The target is the acyl carrier protein of Coprococcus catus.

Target sequence (residues cited without a prefix): MTRDQVKDIVFRTFTDVIADDEIEITEDSGIMDDLDMDSIEMQEVFSDLEEEFEVEILDSMLKRMITIGDVIDVMTELQGKAD

Starting antibody Fv (heavy chain H: and light chain L:, each numbered sequentially): VH: QVQLQESGPGLVKPSETLSLTCTVSGGSISSRRAYWGWIRQPPGKGLEWIGSIYYTGSTNYNPSLKSRVTISVDTSKNQFSLKMNSMTAADTAVYYCARLHVRFNRKGDYYLYVYLAYWGQGTLVTVSS VL: QSALTQPPSVSGAPGQRVAISCTGSSANIGAGAAVHWYQQLPRTAPKLLIYGNSKRISGVPDRFSGSQSGTSASLVITGLQPEDEADYFCQSLDPKTGHVVFGTGTKVTVL

Predicted structure:
Amino acid sequence: MTRDQVKDIVFRTFTDVIADDEIEITEDSGIMDDLDMDSIEMQEVFSDLEEEFEVEILDSMLKRMITIGDVIDVMTELQGKAD
Amino acid sequence: QVQLQESGPGLVKPSETLSLTCTVSGGSISSRRAYWGWIRQPPGKGLEWIGSIYYTGSTNYNPSLKSRVTISVDTSKNQFSLKMNSMTAADTAVYYCARLHVRFNRKGDYYLYVYLAYWGQGTLVTVSS
Amino acid sequence: QSALTQPPSVSGAPGQRVAISCTGSSANIGAGAAVHWYQQLPRTAPKLLIYGNSKRISGVPDRFSGSQSGTSASLVITGLQPEDEADYFCQSLDPKTGHVVFGTGTKVTVL
Repeated sequence: MTRDQVKDIVFRTFTDVIADDEIEITEDSGIMDDLDMDSIEMQEVFSDLEEEFEVEILDSMLKRMITIGDVIDVMTELQGKAD
Repeated sequence: QVQLQESGPGLVKPSETLSLTCTVSGGSISSRRAYWGWIRQPPGKGLEWIGSIYYTGSTNYNPSLKSRVTISVDTSKNQFSLKMNSMTAADTAVYYCARLHVRFNRKGDYYLYVYLAYWGQGTLVTVSS
Repeated sequence: QSALTQPPSVSGAPGQRVAISCTGSSANIGAGAAVHWYQQLPRTAPKLLIYGNSKRISGVPDRFSGSQSGTSASLVITGLQPEDEADYFCQSLDPKTGHVVFGTGTKVTVL
């Protein structure tokens, strides 16, 4: 998958869980700071991403995910390694 | 983190109306992501969903209770409330308020998840003369 | 359906496996509605353990697992510990109406 294809899925996944069209989602959006997600909502997002991409997201990878752009980068890397 | 606290009288006379309020803190009741619910549990028994409300006032009620239940929201006070008419001894229970997490399918025509992520501590309501 | 059916009680010694069934109908679990599980310790509010049939809430030990098949679901506790002694409730919904339905509850006793 290209980075743009990964981006579309990641944006859709966050949008589905947040379900709030007043919150703008961009690659620069801070997951904790800008999206106002609680820990259960975050768990839903990461579970949905693991299912969609058929990968496991390790705790060390979660620590890298500060912005939506970071999530896209990590998921793109995991897709490349799954080959 | 969202916190919920029930308040209201612990004693209600038979045939009278129960009135409970849930105060939401650590978050806004006007969240577009949240639904707000009432659940009860008779002592030593199971859980019964009473109903839920969205901050715009849209409600969803347990059909078995709908005829005597009203749930309302006051966004200016960050509160939602339960009124239940015609109380009997069978209505003695711990009453909980909760924040519901709701997911719909992508078409939006049916519910995928409705689960209760955050609960108040509960308040015992006894119906006695 | 006014309630999902659960056994009233199950018991096991420390380290053993217990399973709790949750039986619904074609209007809820059988219609594809997810099953969620709550633990209720004495004199406390229920606490979400598992959502979406099998997904553990963060901090829940992996000895708790959930599954769903047909019109039924199951919560399994392996390596049973004394602190697992509690009431457990399953919960689902009617996907067309959003009407929430709880299970009848199961008391887990650790011998």

All structures and binding outcomes here are computed predictions, not measurements.

Q: Is H:R99L/H:R103Q/H:Y115H worth synthesizing if the goal is tighter binding?

A: No, it is predicted to bind far worse, and the starting design remains the baseline. In CDR-H3, H:R99 forms salt bridges with D38 and E41, H:R103 does so with E44 and D48, and H:Y115 rests on I40 and hydrogen bonds to E44. The variant has no reliable pose. Losing positive charge against these acidic residues probably hurts, though no mutation is tested alone.

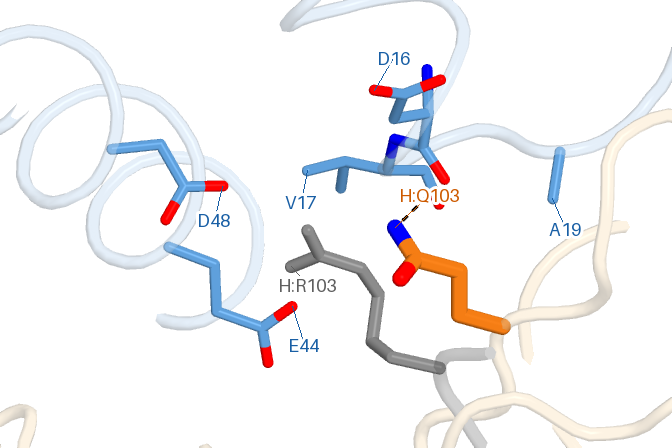
H:R103Q near E44 and D48, with the old side chain gray, the new one orange and target residues blue. Throughout, dashed lines are the polar contacts of just the one model drawn; the text counts only contacts that most of the models share.

Q: Does binding go down after H:Y118D/L:Y51H?

A: Yes, predicted binding falls sharply, and the pose becomes uncertain. In the baseline, H:Y118 lies against D38 and I40 and hydrogen bonds to D38, while the framework residue L:Y51 touches E44. Aspartate plausibly replaces a useful ring with a charge that D38 repels.

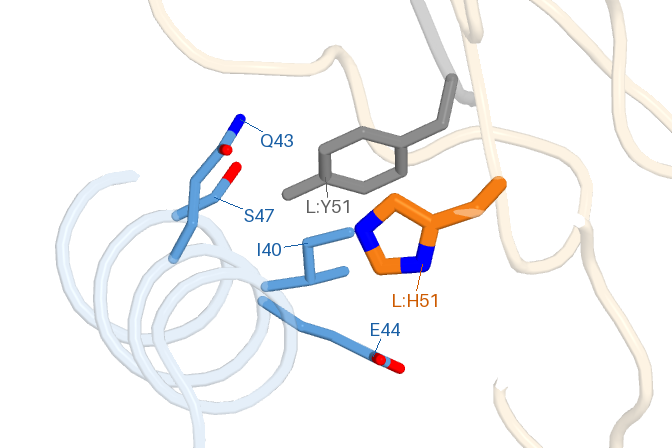
L:Y51H near I40, Q43, E44 and S47.

Q: Would H:R33L/H:R99I/L:K55S bind any differently from the baseline?

A: Yes, far more weakly in the prediction. H:R33 in CDR-H1 touches I18, hydrogen bonds to the D36 backbone and pairs with E41. H:R99 pairs with D38 and E41, and L:K55 in CDR-L2 with D48 and E51. The neutral replacements cannot form these salt bridges, which may be why no convincing pose emerges.

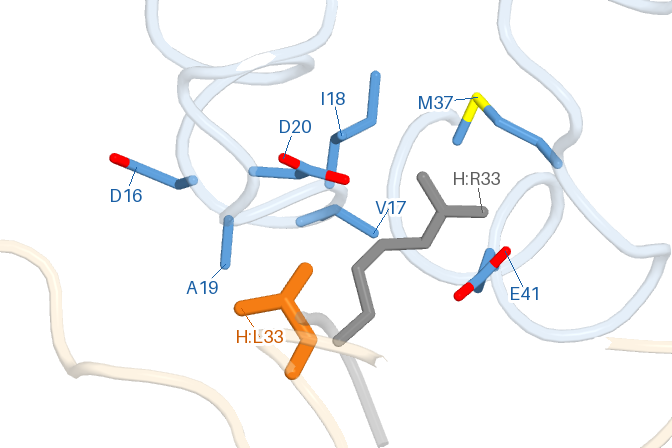
H:R33L near I18, M37 and E41, with the variant overlaid on the earlier pose.

Q: How does H:Y115V/L:I57E rate as a change to binding?

A: Very harmful, the prediction suggests, with no dependable pose. Both original side chains cover I40. Valine cannot make the hydrogen bond from H:Y115 to E44, and glutamate brings negative charge to a hydrophobic spot on an acidic target. Either could be responsible.

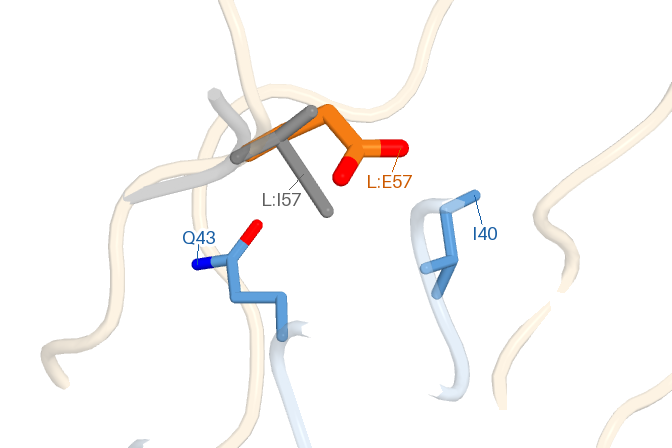
L:I57E near I40 and Q43, with the variant overlaid on the earlier pose.

Q: Is H:Y118N/L:I57D worth making for tighter binding?

A: No, it is expected to bind much worse, and its placement is unclear. H:Y118 and L:I57 both sit against I40 in the baseline. Small polar replacements probably cover that hydrophobic side chain poorly, and aspartate may also be repelled by the target.

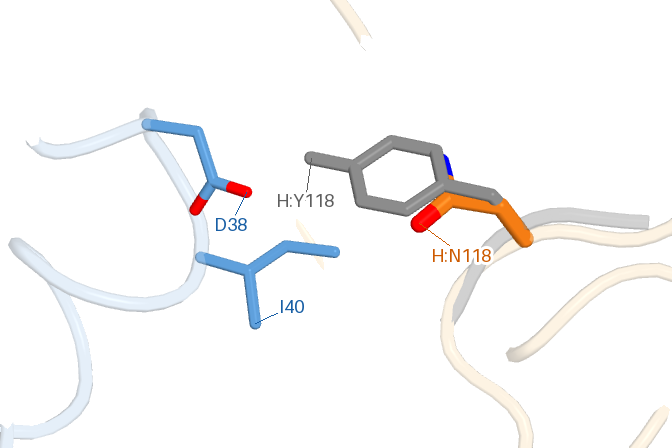
H:Y118N near D38 and I40, with the variant overlaid on the earlier pose.

Q: Does binding drop with H:H101K/H:R103H/L:Y51M?

A: Yes, the predicted drop is large. All the original residues meet E44: H:H101 by a hydrogen bond, H:R103 by a salt bridge and L:Y51 by packing. Histidine is shorter than arginine and mostly neutral, so it may fail to hold E44 and D48. Without a trustworthy pose or separate tests, the cause stays open.

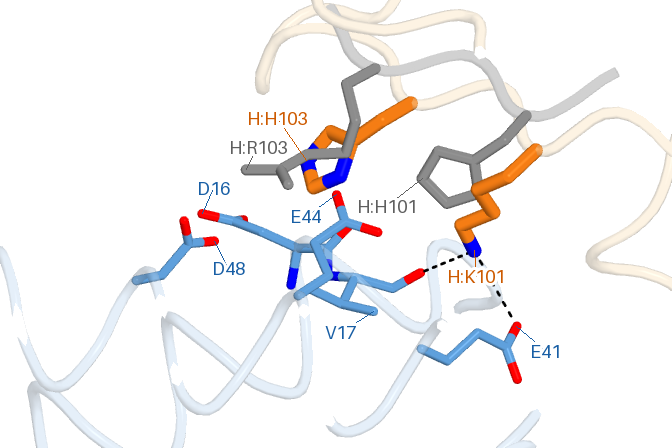
H:R103H and H:H101K near E41, E44 and D48.

Q: Would H:L100I/L:K55R change how the binder holds the target?

A: Yes, it is predicted to bind more strongly and becomes the baseline. L:R55 keeps the lysine's contact with S47 and salt bridges with D48 and E51, while H:100 makes no lasting contact either way. Elsewhere, H:A117 meets I40 and H:R33 bonds to the I18 backbone, but L:R56 loses its hydrogen bond to Q43. Arginine's broad charged group may suit the acidic patch, although neither mutation can be credited alone.

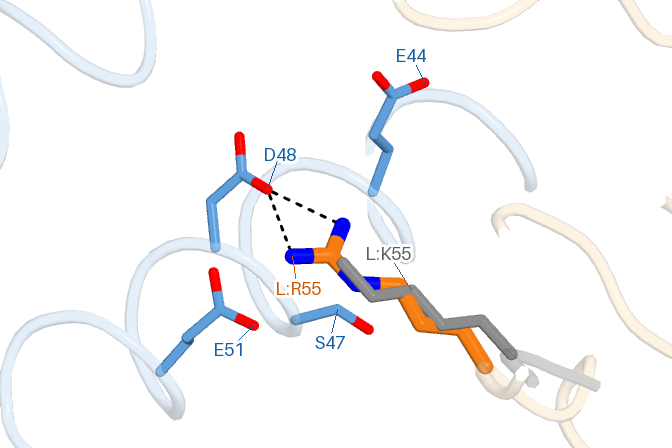
L:K55R near E44, S47, D48 and E51.

Q: How does H:F104R/L:Y51M/L:I57V rate for binding?

A: Beneficial, according to the prediction, and it is carried forward. H:F104 has no steady contact, whereas arginine there forms salt bridges with D16 and D21, touches A19 and makes a backbone hydrogen bond with D16. L:M51 reaches I40 and Q43 as well as the tyrosine's partner, E44. L:V57 gives up I40 and only grazes Q43.

H:R106 also gains salt bridges with E51 and E52, while H:R32 loses D21 and H:R99 loses E41. The new pairings plausibly outweigh the losses. L:Y51M, also part of an earlier losing design, is evidently acceptable in this combination.

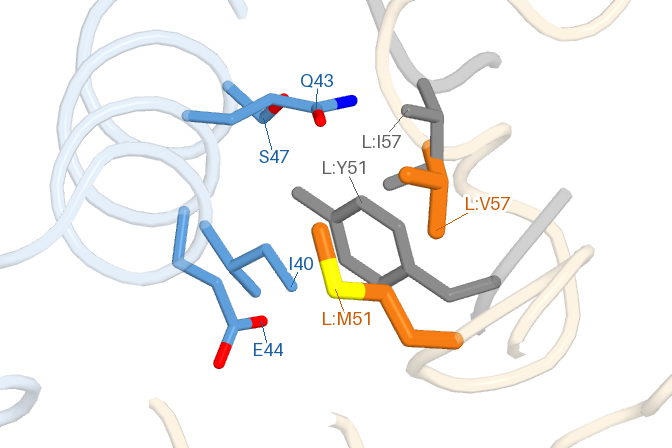
L:Y51M and L:I57V near I40, Q43, E44 and S47.

Q: Is H:I29V/H:Y55H worth synthesizing to tighten binding?

A: Probably not, since predicted binding looks unchanged, and the baseline stays. Neither position, in CDR-H1 and CDR-H2 respectively, holds the target before or after. H:R104 loses its contact with A19 at little apparent cost.

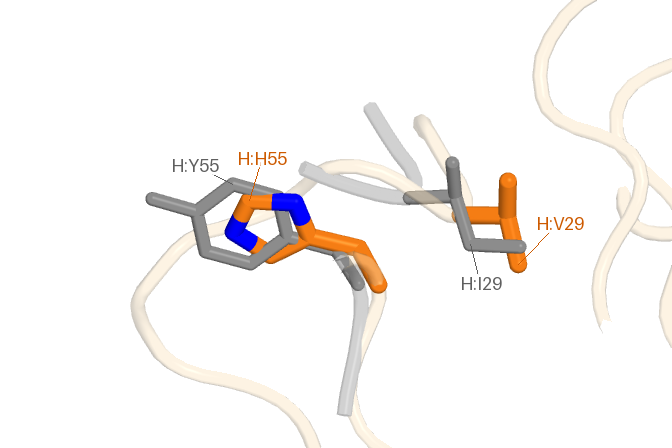
H:I29V and H:Y55H, with no target residue close enough to draw.

Q: Does binding go down after H:A34G/H:Y55H?

A: No, predicted binding goes up instead, making this the baseline. Neither position has a steady target contact, old or new. Elsewhere, H:H101 gains a hydrogen bond to D38 and contact with E41, and H:Y110 bonds to D21, while H:R32 loses its salt bridge with D20.

Since H:Y55H brings no gain alongside H:I29V, glycine is the likelier cause, perhaps by letting CDR-H1 settle differently. Direct contacts do not explain the result.

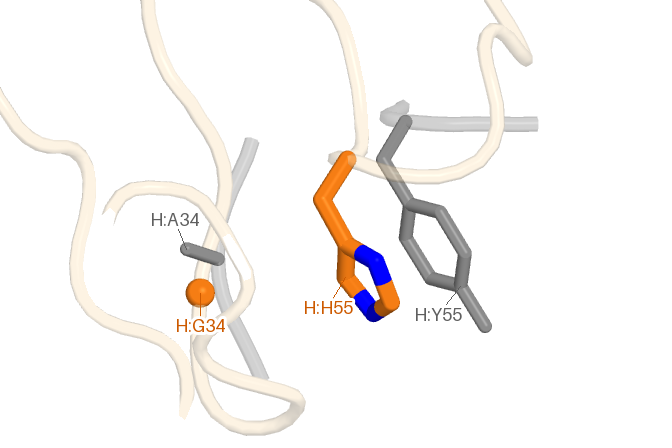
H:A34G and H:Y55H, with no target residue close enough to draw.

Q: Would H:V102Y/L:R55Y bind differently from the baseline?

A: Yes, it is modelled as binding far more weakly and is dropped. L:R55 by now pairs with E44, D48 and E51, whereas tyrosine only lies against Q43, S47 and E50. H:V102 brushes V17 and A19, and its replacement makes no stable contact. The lost positive charge is the likely main cost, though it is not isolated.

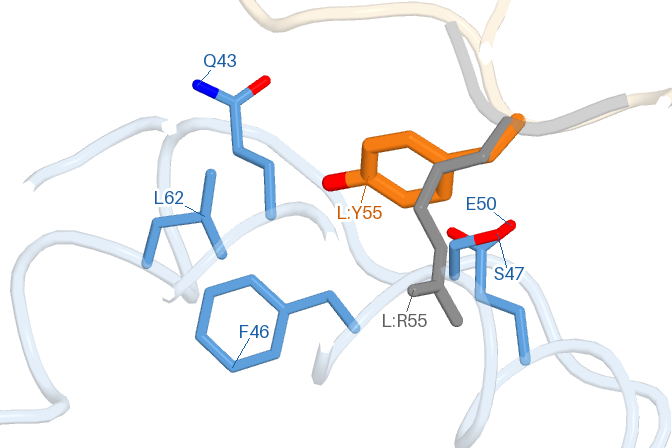
L:R55Y near Q43, S47 and E50, with the old binder overlaid on the new pose.

Q: How does H:D109T/H:Y113W/L:V100I rate as a change to binding?

A: Very harmful in the prediction, so the baseline holds. Tryptophan keeps the packing of H:Y113 against E44 but not its hydrogen bond. H:Y110 also loses its bond to D21, and H:Y115 its packing on E44. The other mutated positions have no steady target contact before or after, and these changes do not readily explain so large a fall.

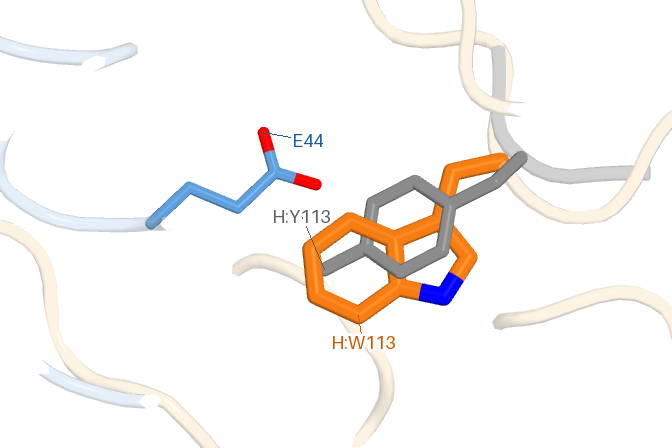
H:Y113W beside E44.

Q: Is H:K107R/H:L112P worth making for a tighter binder?

A: Probably not, as binding is expected to stay about the same, and it is not kept. Neither CDR-H3 position engages the target in either form. H:R104 regains A19 while H:Y113 lets go of E44, hinting that this tyrosine's contacts are dispensable.

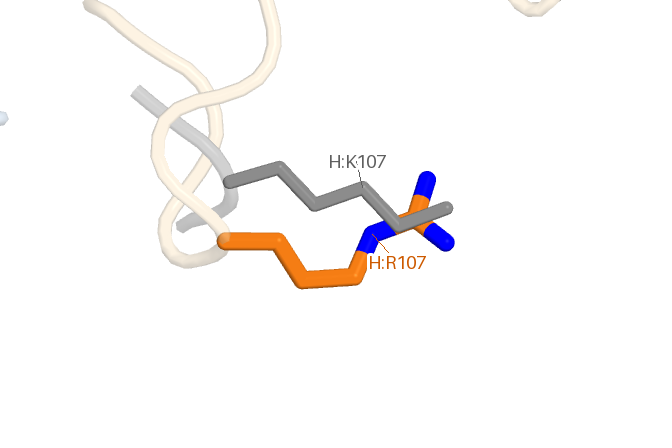
H:K107R, with no target residue close enough to draw.

Q: Does binding fall with H:K107R/H:L112P/L:K96S?

A: No, predicted binding stays level, and the baseline is unchanged. None of these positions holds the target before or after, and H:Y110 loses its bond to D21. Adding L:K96S in CDR-L3 to the previous pair makes little difference, suggesting that positive charge matters mainly where it meets the target.

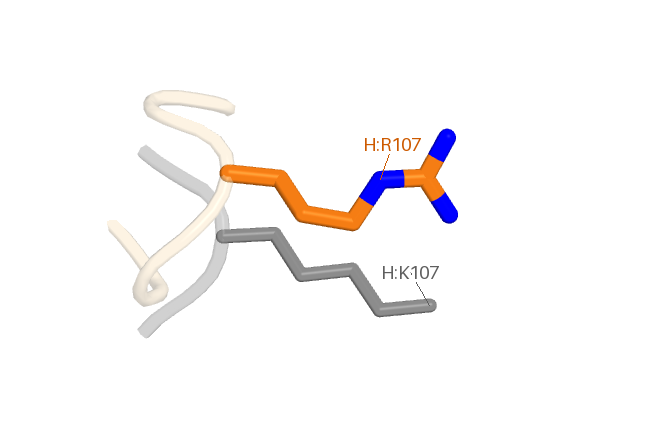
H:K107R, with no target residue near enough to show.

Q: Would H:Y113W/L:P95S leave binding any different?

A: No, it is predicted to be essentially the same, and the baseline stays. Tryptophan again touches E44 without the hydrogen bond, and L:95 has no lasting contact either way. H:Y110 and H:Y115 lose the same contacts as in H:D109T/H:Y113W/L:V100I. That design's fall therefore probably involves H:D109T or L:V100I, perhaps through loop shape.

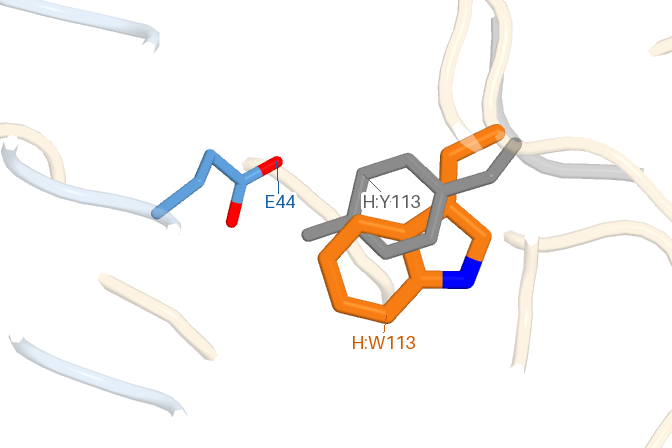
H:Y113W next to E44.

Q: How does H:R104F/H:Y115L/L:M51Y rate for binding?

A: Strongly harmful, by prediction, and it is not adopted. Phenylalanine gives up the contacts of H:R104 with D16 and D21. Leucine barely reaches I40 and E44 and lacks the hydrogen bond of H:Y115. L:Y51 bonds to S47 but leaves I40, and H:R106 loses its salt bridge with E51. Weaker charge pairing and poorer cover of I40 probably both contribute.

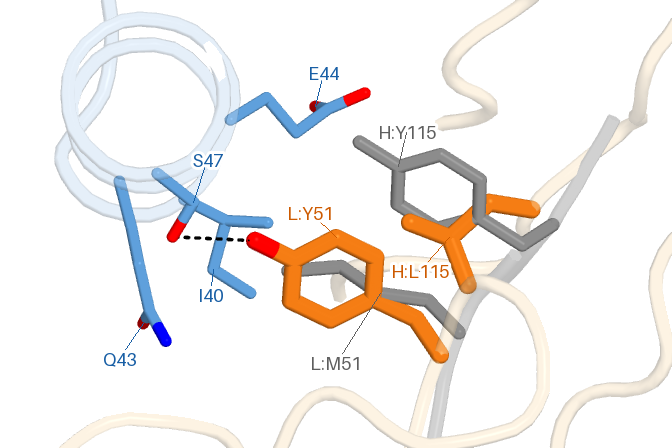
L:M51Y and H:Y115L near I40, Q43, E44 and S47.

The best design carries H:A34G/H:Y55H/H:L100I/H:F104R/L:Y51M/L:K55R/L:I57V. It has a confidently modelled interface and is predicted to bind far better than the start.

Final sequence: VH: QVQLQESGPGLVKPSETLSLTCTVSGGSISSRRGYWGWIRQPPGKGLEWIGSIYHTGSTNYNPSLKSRVTISVDTSKNQFSLKMNSMTAADTAVYYCARIHVRRNRKGDYYLYVYLAYWGQGTLVTVSS VL: QSALTQPPSVSGAPGQRVAISCTGSSANIGAGAAVHWYQQLPRTAPKLLIMGNSRRVSGVPDRFSGSQSGTSASLVITGLQPEDEADYFCQSLDPKTGHVVFGTGTKVTVL

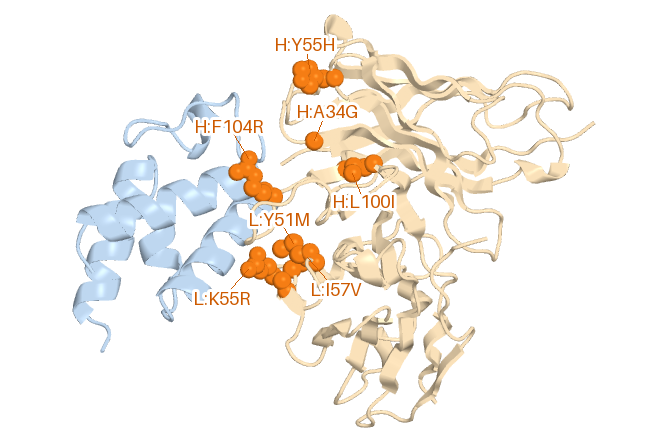
The final complex, with the target pale blue, the binder pale orange and side chains that differ from the start as orange spheres.

The predictions favor arginines spread across this target's acidic face: H:R33 at E41, H:R99 at D38 and E41, H:R103 at E44 and D48, H:R104 at D21, and L:R55 at E44, D48 and E51. H:R32 and H:R106 extend the pairing to E22, E51 and E52. They also favor hydrophobic cover for I40 from H:Y115, H:A117, L:M51 and L:V57, a hydrogen bond from H:Y115 to E44, and a tyrosine at H:118 against D38. Glycine at H:34 may help indirectly, and H:113 appears to accept tryptophan.

The predictions argue against neutralizing the paired basic residues, placing acidic side chains near D38 or I40, and shrinking H:Y115 or H:Y118. Positions without target contacts often tolerate change, but H:D109 and L:V100 call for caution. Because every design combines mutations, each single-position preference remains an inference.